Mutational analysis of a minibinder against a DUF1877 family protein

The target is a DUF1877 family protein from Actinomycetes. The site considered here consists mostly of loops, flanked by helix and strand residues, and takes in both ends of the chain.

Target sequence: MSMWLTLAKVEPSVPAAVRERPELIGTLFVDPADEPDRIDPADRPDAEQAAALPGEFRPRADSYGLDYRLLAAVAESRARAEEDTADWEAAYPWLARATGHGCDVVDEYEFCYGPAFVLGPDEVRRVAEGLVAEGWSRDGRAARWDGEREDHELEDLGPFFAAAAAEGRAVIGGVD

Starting minibinder, 64 residues: GLPLSPEGERALEELLEKARRLDMSSRPHRRAVMRLYRKFRPHFRSREEAREVHRRLVEAIAAA

Modelled complex:
């Protein structure tokens, strides 16, 4: 069974807007090319909802996705190479934060596997730095695990946060 | 799990029926089911009921 982390880097005013109107989160994660024949007309964001988001959002350029089961693979790799199997989140607190653990949430908007989570611009900068320090840069431990798994995108997590940090953005995410 | 009100049971049945008609290995289809869940959510009797409906829905999605 697949679980997919999706992240959107957004203008810093967007978190406040979505806390007031949680339904706006849905406009960040709808790609018409991905859902053309399954969008219930009553579920479509209307033009007013899309316009209510501060700033411009470009779904393909401003989004990131990851097979969430990759975190289990990270835990298993750590267990094989390391004596301590207790808690990968304690060993990699910034990876944990980047993937939604311990983050502020918007309870009123639930993805399949939990509520939407939010990182403000200051948190995004700290996560970007933390991911580098933990070795999740493209040239570090984020290297592709062997096989034909769709989780090859882990190497792009650090760069995604680095770009968001450089652009002064917040991040909103969820797990489908 | 916790018992649901009659309204909660009806909502869950509708959600499960939609999930069965769609492909739960597909992210867009899971999102469609969650959009319907979010339409029901304000009308559940409590936050606890909303969480229990969500938990049972996720359990069914994972089993598919």
């Amino acid at each position: 069974m697949s679980m997919w982390l999706t992240l959107a880097k957004v203008e810093p005013s967007v978190p406040a807007a979505v806390r007031e109107r949680p339904e706006l989160i849905g406009t960040l994660f709808v790609d018409p090319a991905d859902e053309p024949d399954r969008i219930d007309p009553a579920d479509r964001p209307d033009a007013e909802q899309a316009a209510a988001l501060p700033g411009e959002f470009r779904p393909r350029a401003d989004s990131y996705g990851l097979d969430y089961r990759l975190l289990a693979a990270v835990a298993e790799s750590r267990a094989r190479a390391e004596e301590d199997t207790a808690d990968w989140e304690a060993a990699y607190p910034w990876l944990a934060r980047a993937t939604g653990h311990g983050c502020d949430v918007v309870d009123e908007y639930e993805f399949c596997y939990g509520p939407a989570f939010v990182l403000g611009p200051d948190e995004v900068r700290r996560v970007a730095e933390g991911l580098v320090a933990e070795g999740w840069s493209r040239d570090g431990r984020a290297a592709r695990w062997d096989g034909e798994r769709e989780d090859h995108e882990l190497e792009d997590l650090g760069p995604f946060f680095a770009a968001a940090a450089a652009e002064g953005r917040a991040v909103i995410g969820g797990v489908d | 799990g916790l018992p649901l009100s009659p309204e909660g049971e009806r909502a869950l049945e509708e959600l499960l029926e939609k999930a069965r008609r769609l492909d739960m290995s597909s992210r867009p289809h899971r999102r469609a089911v969650m959009r319907l869940y979010r339409k029901f959510r304000p009308h559940f009797r409590s936050r606890e009921e909303a969480r229990e409906v969500h938990r049972r829905l996720v359990e069914a999605i994972a089993a598919a």

All structures and binding outcomes described here come from computation rather than experiment. Each step mutates the parent, meaning the best design so far, and the mutations are carried forward only if the variant improves on it.

Step 1 introduces Arg27Gln and Ala62Glu, and predicted binding is essentially unchanged. In the variant, Gln27 on binder helix 2 rests against target Trp4 and Asp176, and Glu62 on helix 3 meets target Tyr113. The starting design has no reliable placement for comparison, and it remains the parent.

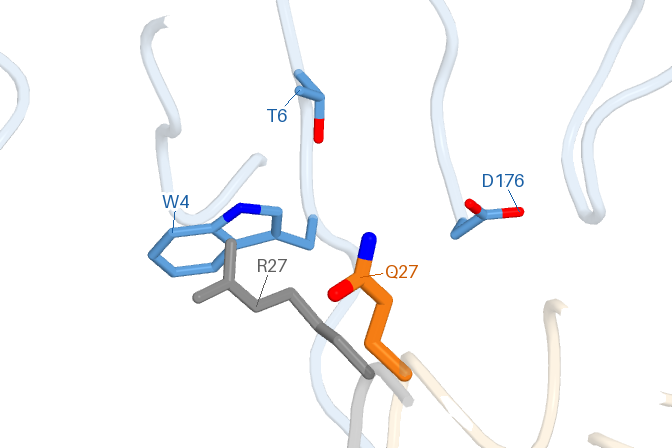
Arg27Gln near target Trp4, Thr6 and Asp176, with the old side chain gray, the new one orange and target residues blue. Only one of the repeated predictions is pictured each time, with dashes for its possible hydrogen bonds; the description keeps to bonds found in a majority of the models.

In step 2, His29Gln and Arg30Tyr, both in helix 2, are predicted to diminish binding. Neither parent nor variant docks convincingly, so contacts cannot explain the loss.

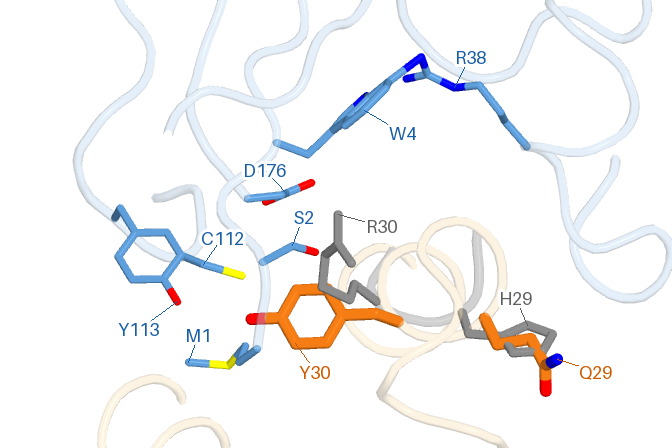
Arg30Tyr and His29Gln, with target residues including Met1, Trp4, Cys112 and Tyr113.

Step 3 combines Arg30Gly, Arg47Lys and Ala62Ile, and predicted binding is improved. The binder now adopts a defined position, with Lys47 on helix 3 forming a salt bridge to target Glu108. Gly30 only grazes target Cys112 and Asp176, as Ile62 does target Met1 and Tyr113. The contributions cannot be separated, and all three mutations enter the new parent.

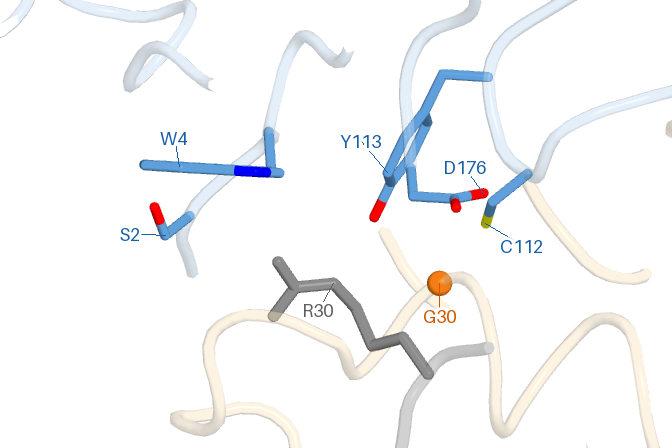
Arg30Gly beside target Ser2, Trp4, Cys112, Tyr113 and Asp176.

With Arg31Lys and His54Ile in step 4, predicted binding is reduced. In the parent, Arg31 hydrogen-bonds to the backbone of target Phe29, and His54 to target Glu110 and the Cys112 backbone. Isoleucine's side chain cannot make such bonds and lysine offers fewer donors than arginine, which may be why the variant has no settled position.

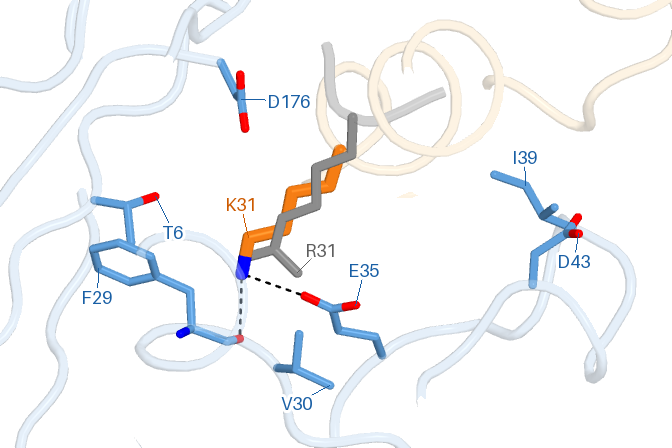
Arg31Lys, with target residues including Phe29, Val30 and Asp176.

Step 5, comprising Gly30Lys, Val33Tyr and Arg51Lys, is predicted to diminish binding. The parent's Val33 lies against target Cys112, and its Arg51 pairs with target Glu110. A tyrosine may be too bulky for the valine's place, but the variant cannot be positioned reliably and the cause stays open.

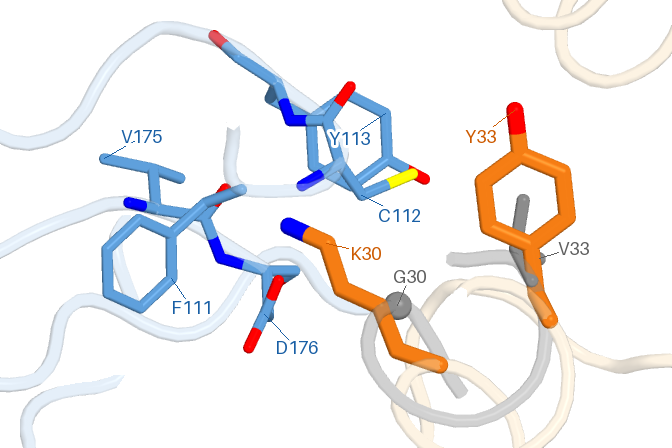
Gly30Lys and Val33Tyr, overlaid on the parent's pose, near target Phe111, Cys112 and Tyr113.

Step 6 makes Arg27Asp and Lys47Asn, and predicted binding is sharply reduced. In the parent, Arg27 lies on target Trp4 and pairs with target Asp151, while Lys47 pairs with target Glu108. The variant's placement is uncertain, but reversing one positive charge and removing another plausibly suits this acidic surface poorly.

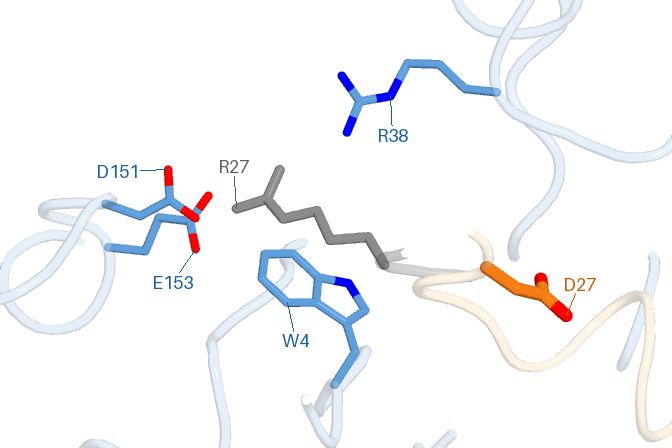
Arg27Asp, overlaid on the parent's pose, with target Trp4, Arg38, Asp151 and Glu153.

In step 7, Gly30Arg and Arg38Asn are predicted to boost binding greatly. The restored Arg30 contacts target Met1. On helix 2, Asn38 gives up the arginine's hydrogen bond to target Tyr109, but still lies against that ring and bonds to the target's Glu110 backbone. The whole binder shifts: Lys18 gains salt bridges to target Asp40 and Asp43, while His29, Val33 and Met34 lose contacts with target Tyr113, Cys112 and Glu110, respectively. The shorter residue at 38 may permit a better seating, although neither mutation is tested alone. Both pass into the new parent.

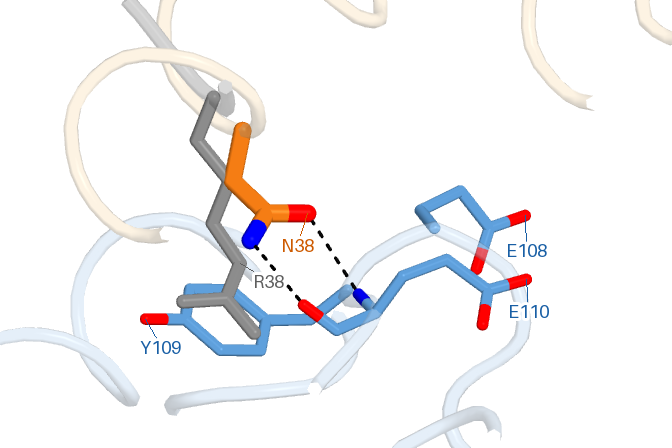
Arg38Asn beside target Glu108, Tyr109 and Glu110, with the earlier binder overlaid on the variant's pose.

Step 8 pairs Leu22Phe with Arg35Lys, and predicted binding is reduced. The binder's loop residue 22 trades target Pro36 and Arg38 for Asp40. Arg35 had touched target Gly26 and Pro45 and formed a salt bridge with target Glu35, whereas Lys35 only brushes the surface. Keeping the charge evidently does not guarantee keeping the contacts.

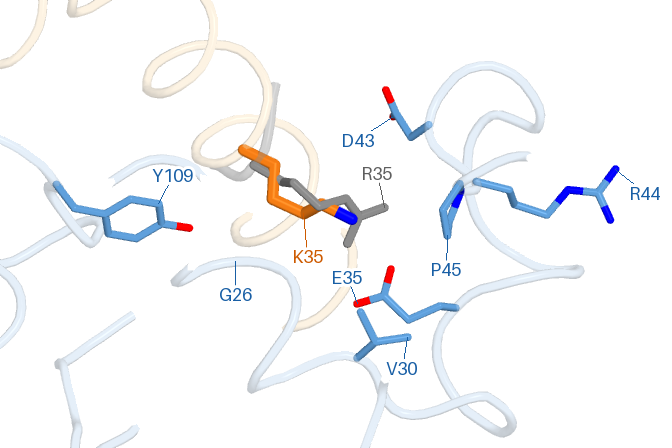
Arg35Lys, with target residues including Gly26, Val30, Glu35 and Pro45.

Met24Phe and Val58Tyr, in step 9, lower predicted binding. Loop residue 24 scarcely reaches target Met1 in either form. On helix 3, Val58 sits against target Cys112, whereas Tyr58 contacts and hydrogen-bonds to target Tyr113. A compact side chain may fit better here, though the contacts give no clear explanation.

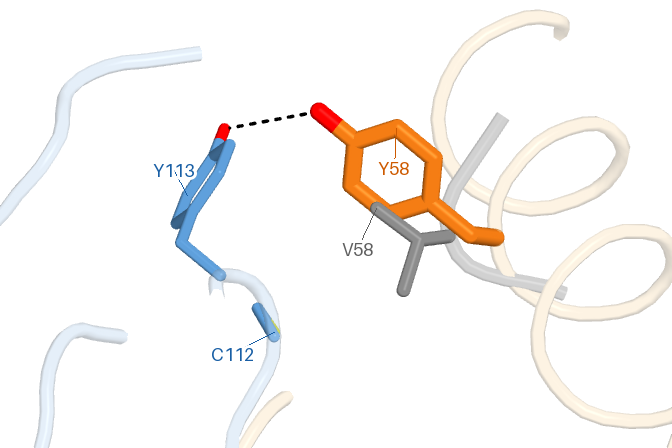
Val58Tyr beside target Cys112 and Tyr113.

Step 10 introduces Arg27Pro and Asn38Arg, and predicted binding is greatly reduced. Pro27 keeps the contact with target Trp4, and binder Arg38 regains its hydrogen bond to target Tyr109. However, Lys18 loses its salt bridge to target Asp40 and its packing against Asp43, suggesting that the long arginine may disturb the fit elsewhere.

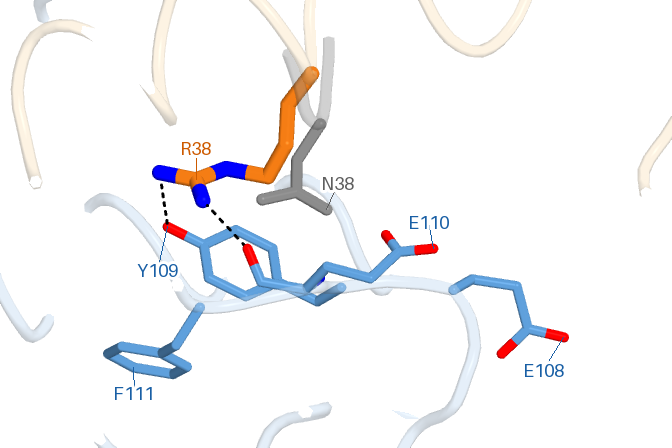
Asn38Arg with target Glu108, Tyr109, Glu110 and Phe111.

In step 11, Tyr37His and Ile61Phe are predicted to diminish binding severely. Tyr37 had rested on target Glu110, but His37 makes no lasting contact, and binder Arg41 loses its salt bridge to the same glutamate. Phe61 also meets target Met1 more loosely than isoleucine did. Either disruption could account for the decline.

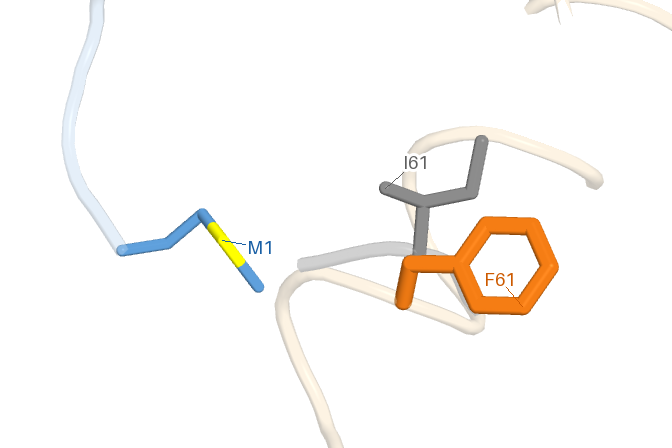
Ile61Phe beside target Met1.

Lys18Arg and Ile61Leu leave predicted binding about the same in step 12. On helix 1, Arg18 keeps the salt bridge to target Asp43 but not Asp40, and Leu61 loses steady contact with target Met1. These contacts appear dispensable, or are offset by new ones such as binder Met34 against target Phe111.

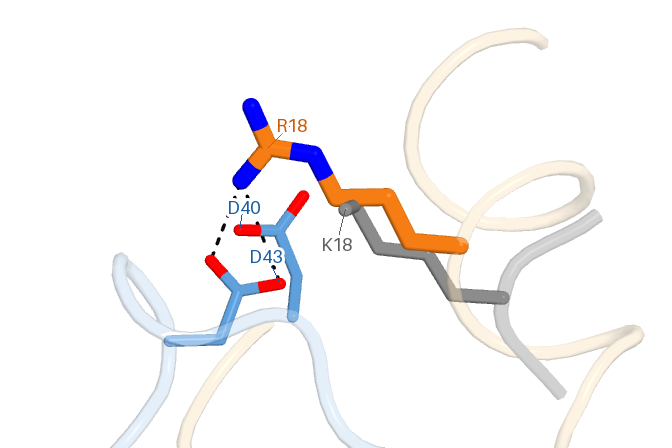
Lys18Arg with target Asp40 and Asp43.

Step 13 makes Ser25Met and Asn38Phe, and predicted binding falls steeply. Met25 gives the binder loop a new contact with target Met1. Phe38 touches target Glu23, Glu108 and Tyr109, but cannot hydrogen-bond to the Glu110 backbone, and binder Tyr37 and Arg41 also lose contacts with that loop. A large nonpolar ring seems ill suited to this acidic spot.

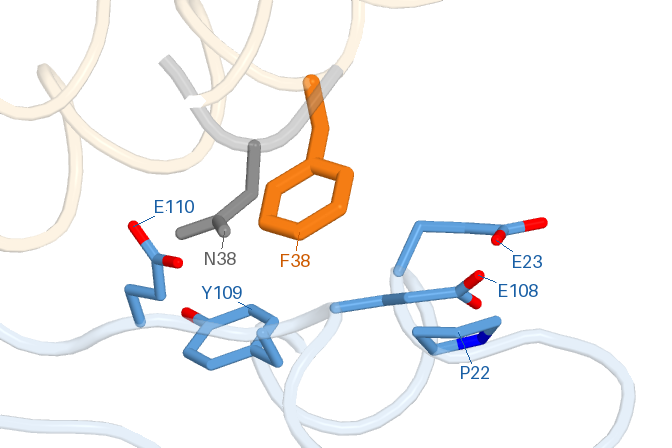
Asn38Phe among target Pro22, Glu23, Glu108, Tyr109 and Glu110.

For Lys18Arg with Asn38Tyr, in step 14, predicted binding is greatly reduced. Arg18 retains both salt bridges, and Tyr38 keeps the contact with target Tyr109 and the bond to the Glu110 backbone. Yet Tyr37 again leaves target Glu110, and Arg41 loses its bond to the target's Asp107 backbone. Since Lys18Arg was tolerated in step 12, bulk at position 38 is the likelier cause.

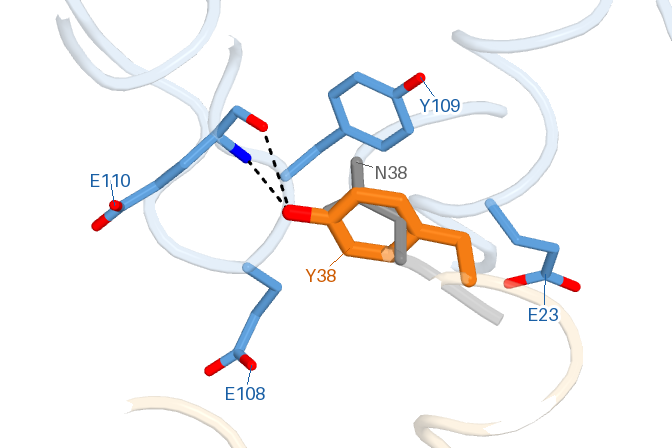
Asn38Tyr among target Glu23, Glu108, Tyr109 and Glu110.

Step 15 combines Lys18Asp and Arg41His, with predicted binding roughly unchanged. Asp18 loses the bridges to target Asp40 and Asp43, and His41 touches target Glu108 without the arginine's bonds to Asp107 and Glu110. A new bridge from binder Lys39 to target Asp43 may compensate, but the contacts do not fully explain this tolerance.

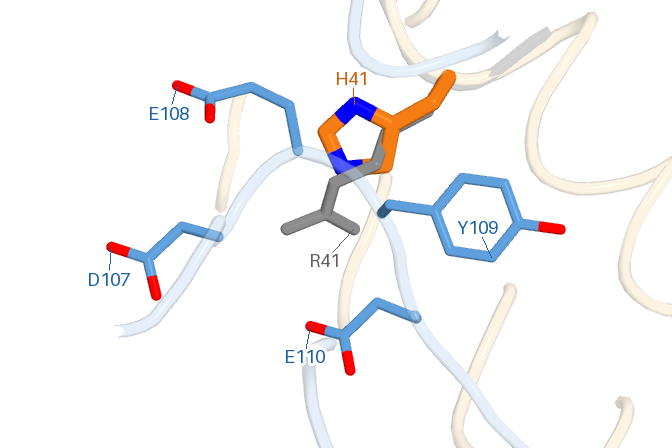
Arg41His beside target Asp107, Glu108, Tyr109 and Glu110.

In step 16, Leu15Ile, Arg27Gln and Asn38Arg are predicted to diminish binding strongly. Residue 15 stays off the interface, and Gln27 touches target Asp176 as well as Trp4. Binder Arg38 again bonds to target Tyr109 while binder Lys18 and Leu22 lose packing. Every larger replacement for Asn38 thus accompanies a large loss, which implicates size even though none is tested alone.

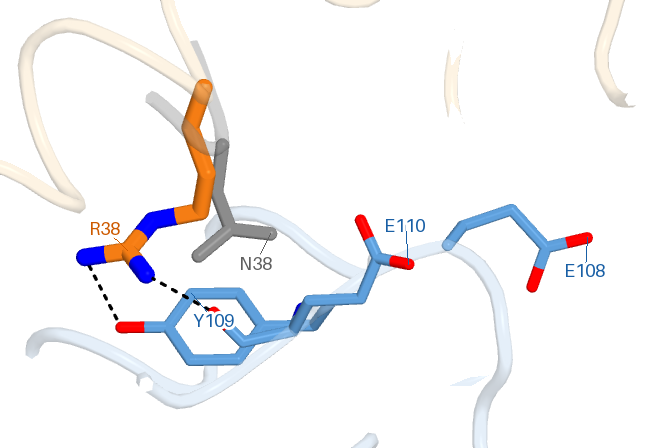
Asn38Arg beside target Glu108, Tyr109 and Glu110.

Step 17 introduces Arg27Gln and Ile62Glu, and predicted binding is improved. Gln27 stays on target Trp4 and adds a hydrogen bond to target Asp176, while Glu62 replaces packing against target Tyr113 with a hydrogen bond. Nearby, binder Arg30 gains a bond to the target's Ser2 backbone, and Arg31 meets target Phe111. The same two residues made no evident difference in step 1, so their benefit may depend on a binder that is already well seated. This variant becomes the parent.

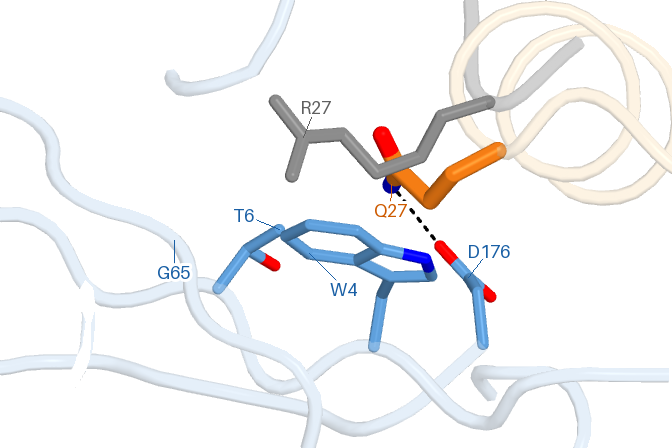
Arg27Gln with target Trp4, Thr6, Gly65 and Asp176.

After Ser5Thr and Glu59Ala in step 18, predicted binding is effectively unchanged. Neither binder position, one in a loop and one in helix 3, engages the target steadily before or after mutation.

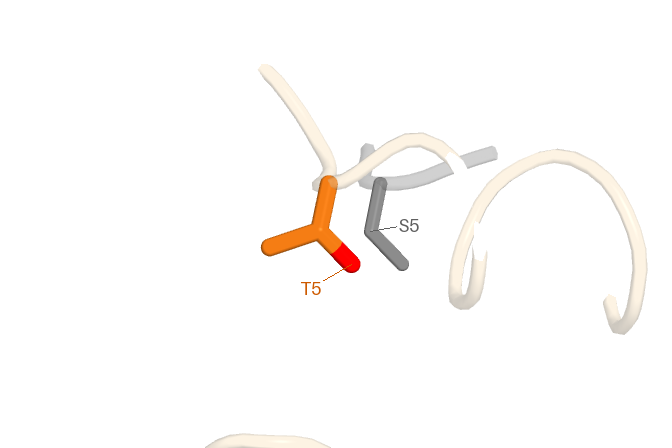
Ser5Thr, with no target residue near enough to be shown.

Step 19 brings together Ala19Val, Gln27Pro and Glu62Lys, and predicted binding stays about level. Residue 19 remains off the interface. Pro27 and Lys62 touch target Trp4 and Tyr113, respectively, but lack the parent's hydrogen bonds, so those bonds seem inessential. The tolerance of proline also points to Asn38Arg as the likelier problem in step 10.

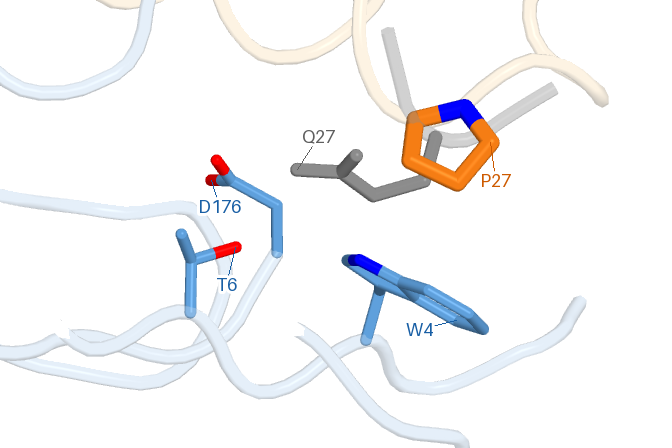
Gln27Pro near target Trp4, Thr6 and Asp176.

The best design overall is that of step 17, which differs from the start by Arg27Gln, Arg38Asn, Arg47Lys and Ala62Glu. Its predicted binding is far better than the starting design's, and its interface is modelled with confidence.

Final sequence: GLPLSPEGERALEELLEKARRLDMSSQPHRRAVMRLYNKFRPHFRSKEEAREVHRRLVEAIEAA

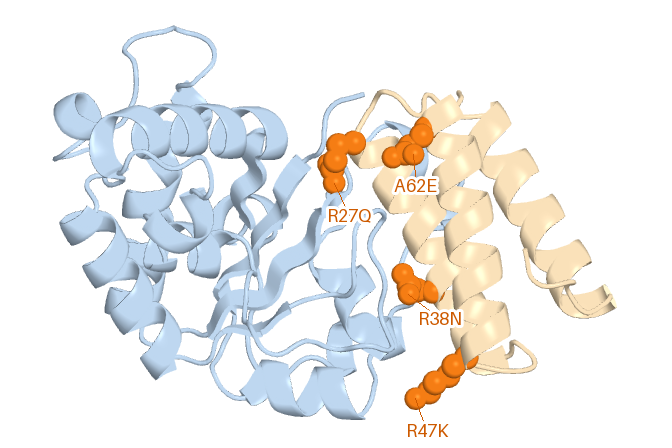
The final complex, with the target pale blue, the binder pale orange and side chains that differ from the start as orange spheres.

The predictions favor a binder that lays helix 2 along the target loop from Asp107 to Tyr113. The clearest preference is for a compact polar residue, asparagine, at binder position 38, against target Tyr109 and the Glu110 backbone. Around it, Met34 and Tyr37 supply nonpolar and aromatic packing, Arg30 and Arg31 reach target Asp176, and Arg35 lies on target Gly26 and Val30. On helix 3, the favored residues are His54, which bonds to the target loop's backbone, and the small, nonpolar Val58 against target Cys112. Gln27 and Glu62 suit target Trp4 and Tyr113, though both positions accept alternatives, and the salt bridges of binder Lys18 and Arg41 appear replaceable.

The predictions chiefly disfavor long or aromatic residues at position 38. More tentatively, because the mutations came in groups, they argue against aspartate at 27 combined with loss of the charge at 47, and against replacing Arg31, Arg35, Tyr37 or His54. They favor preserving the fit of the whole helix over adding a single hydrogen bond.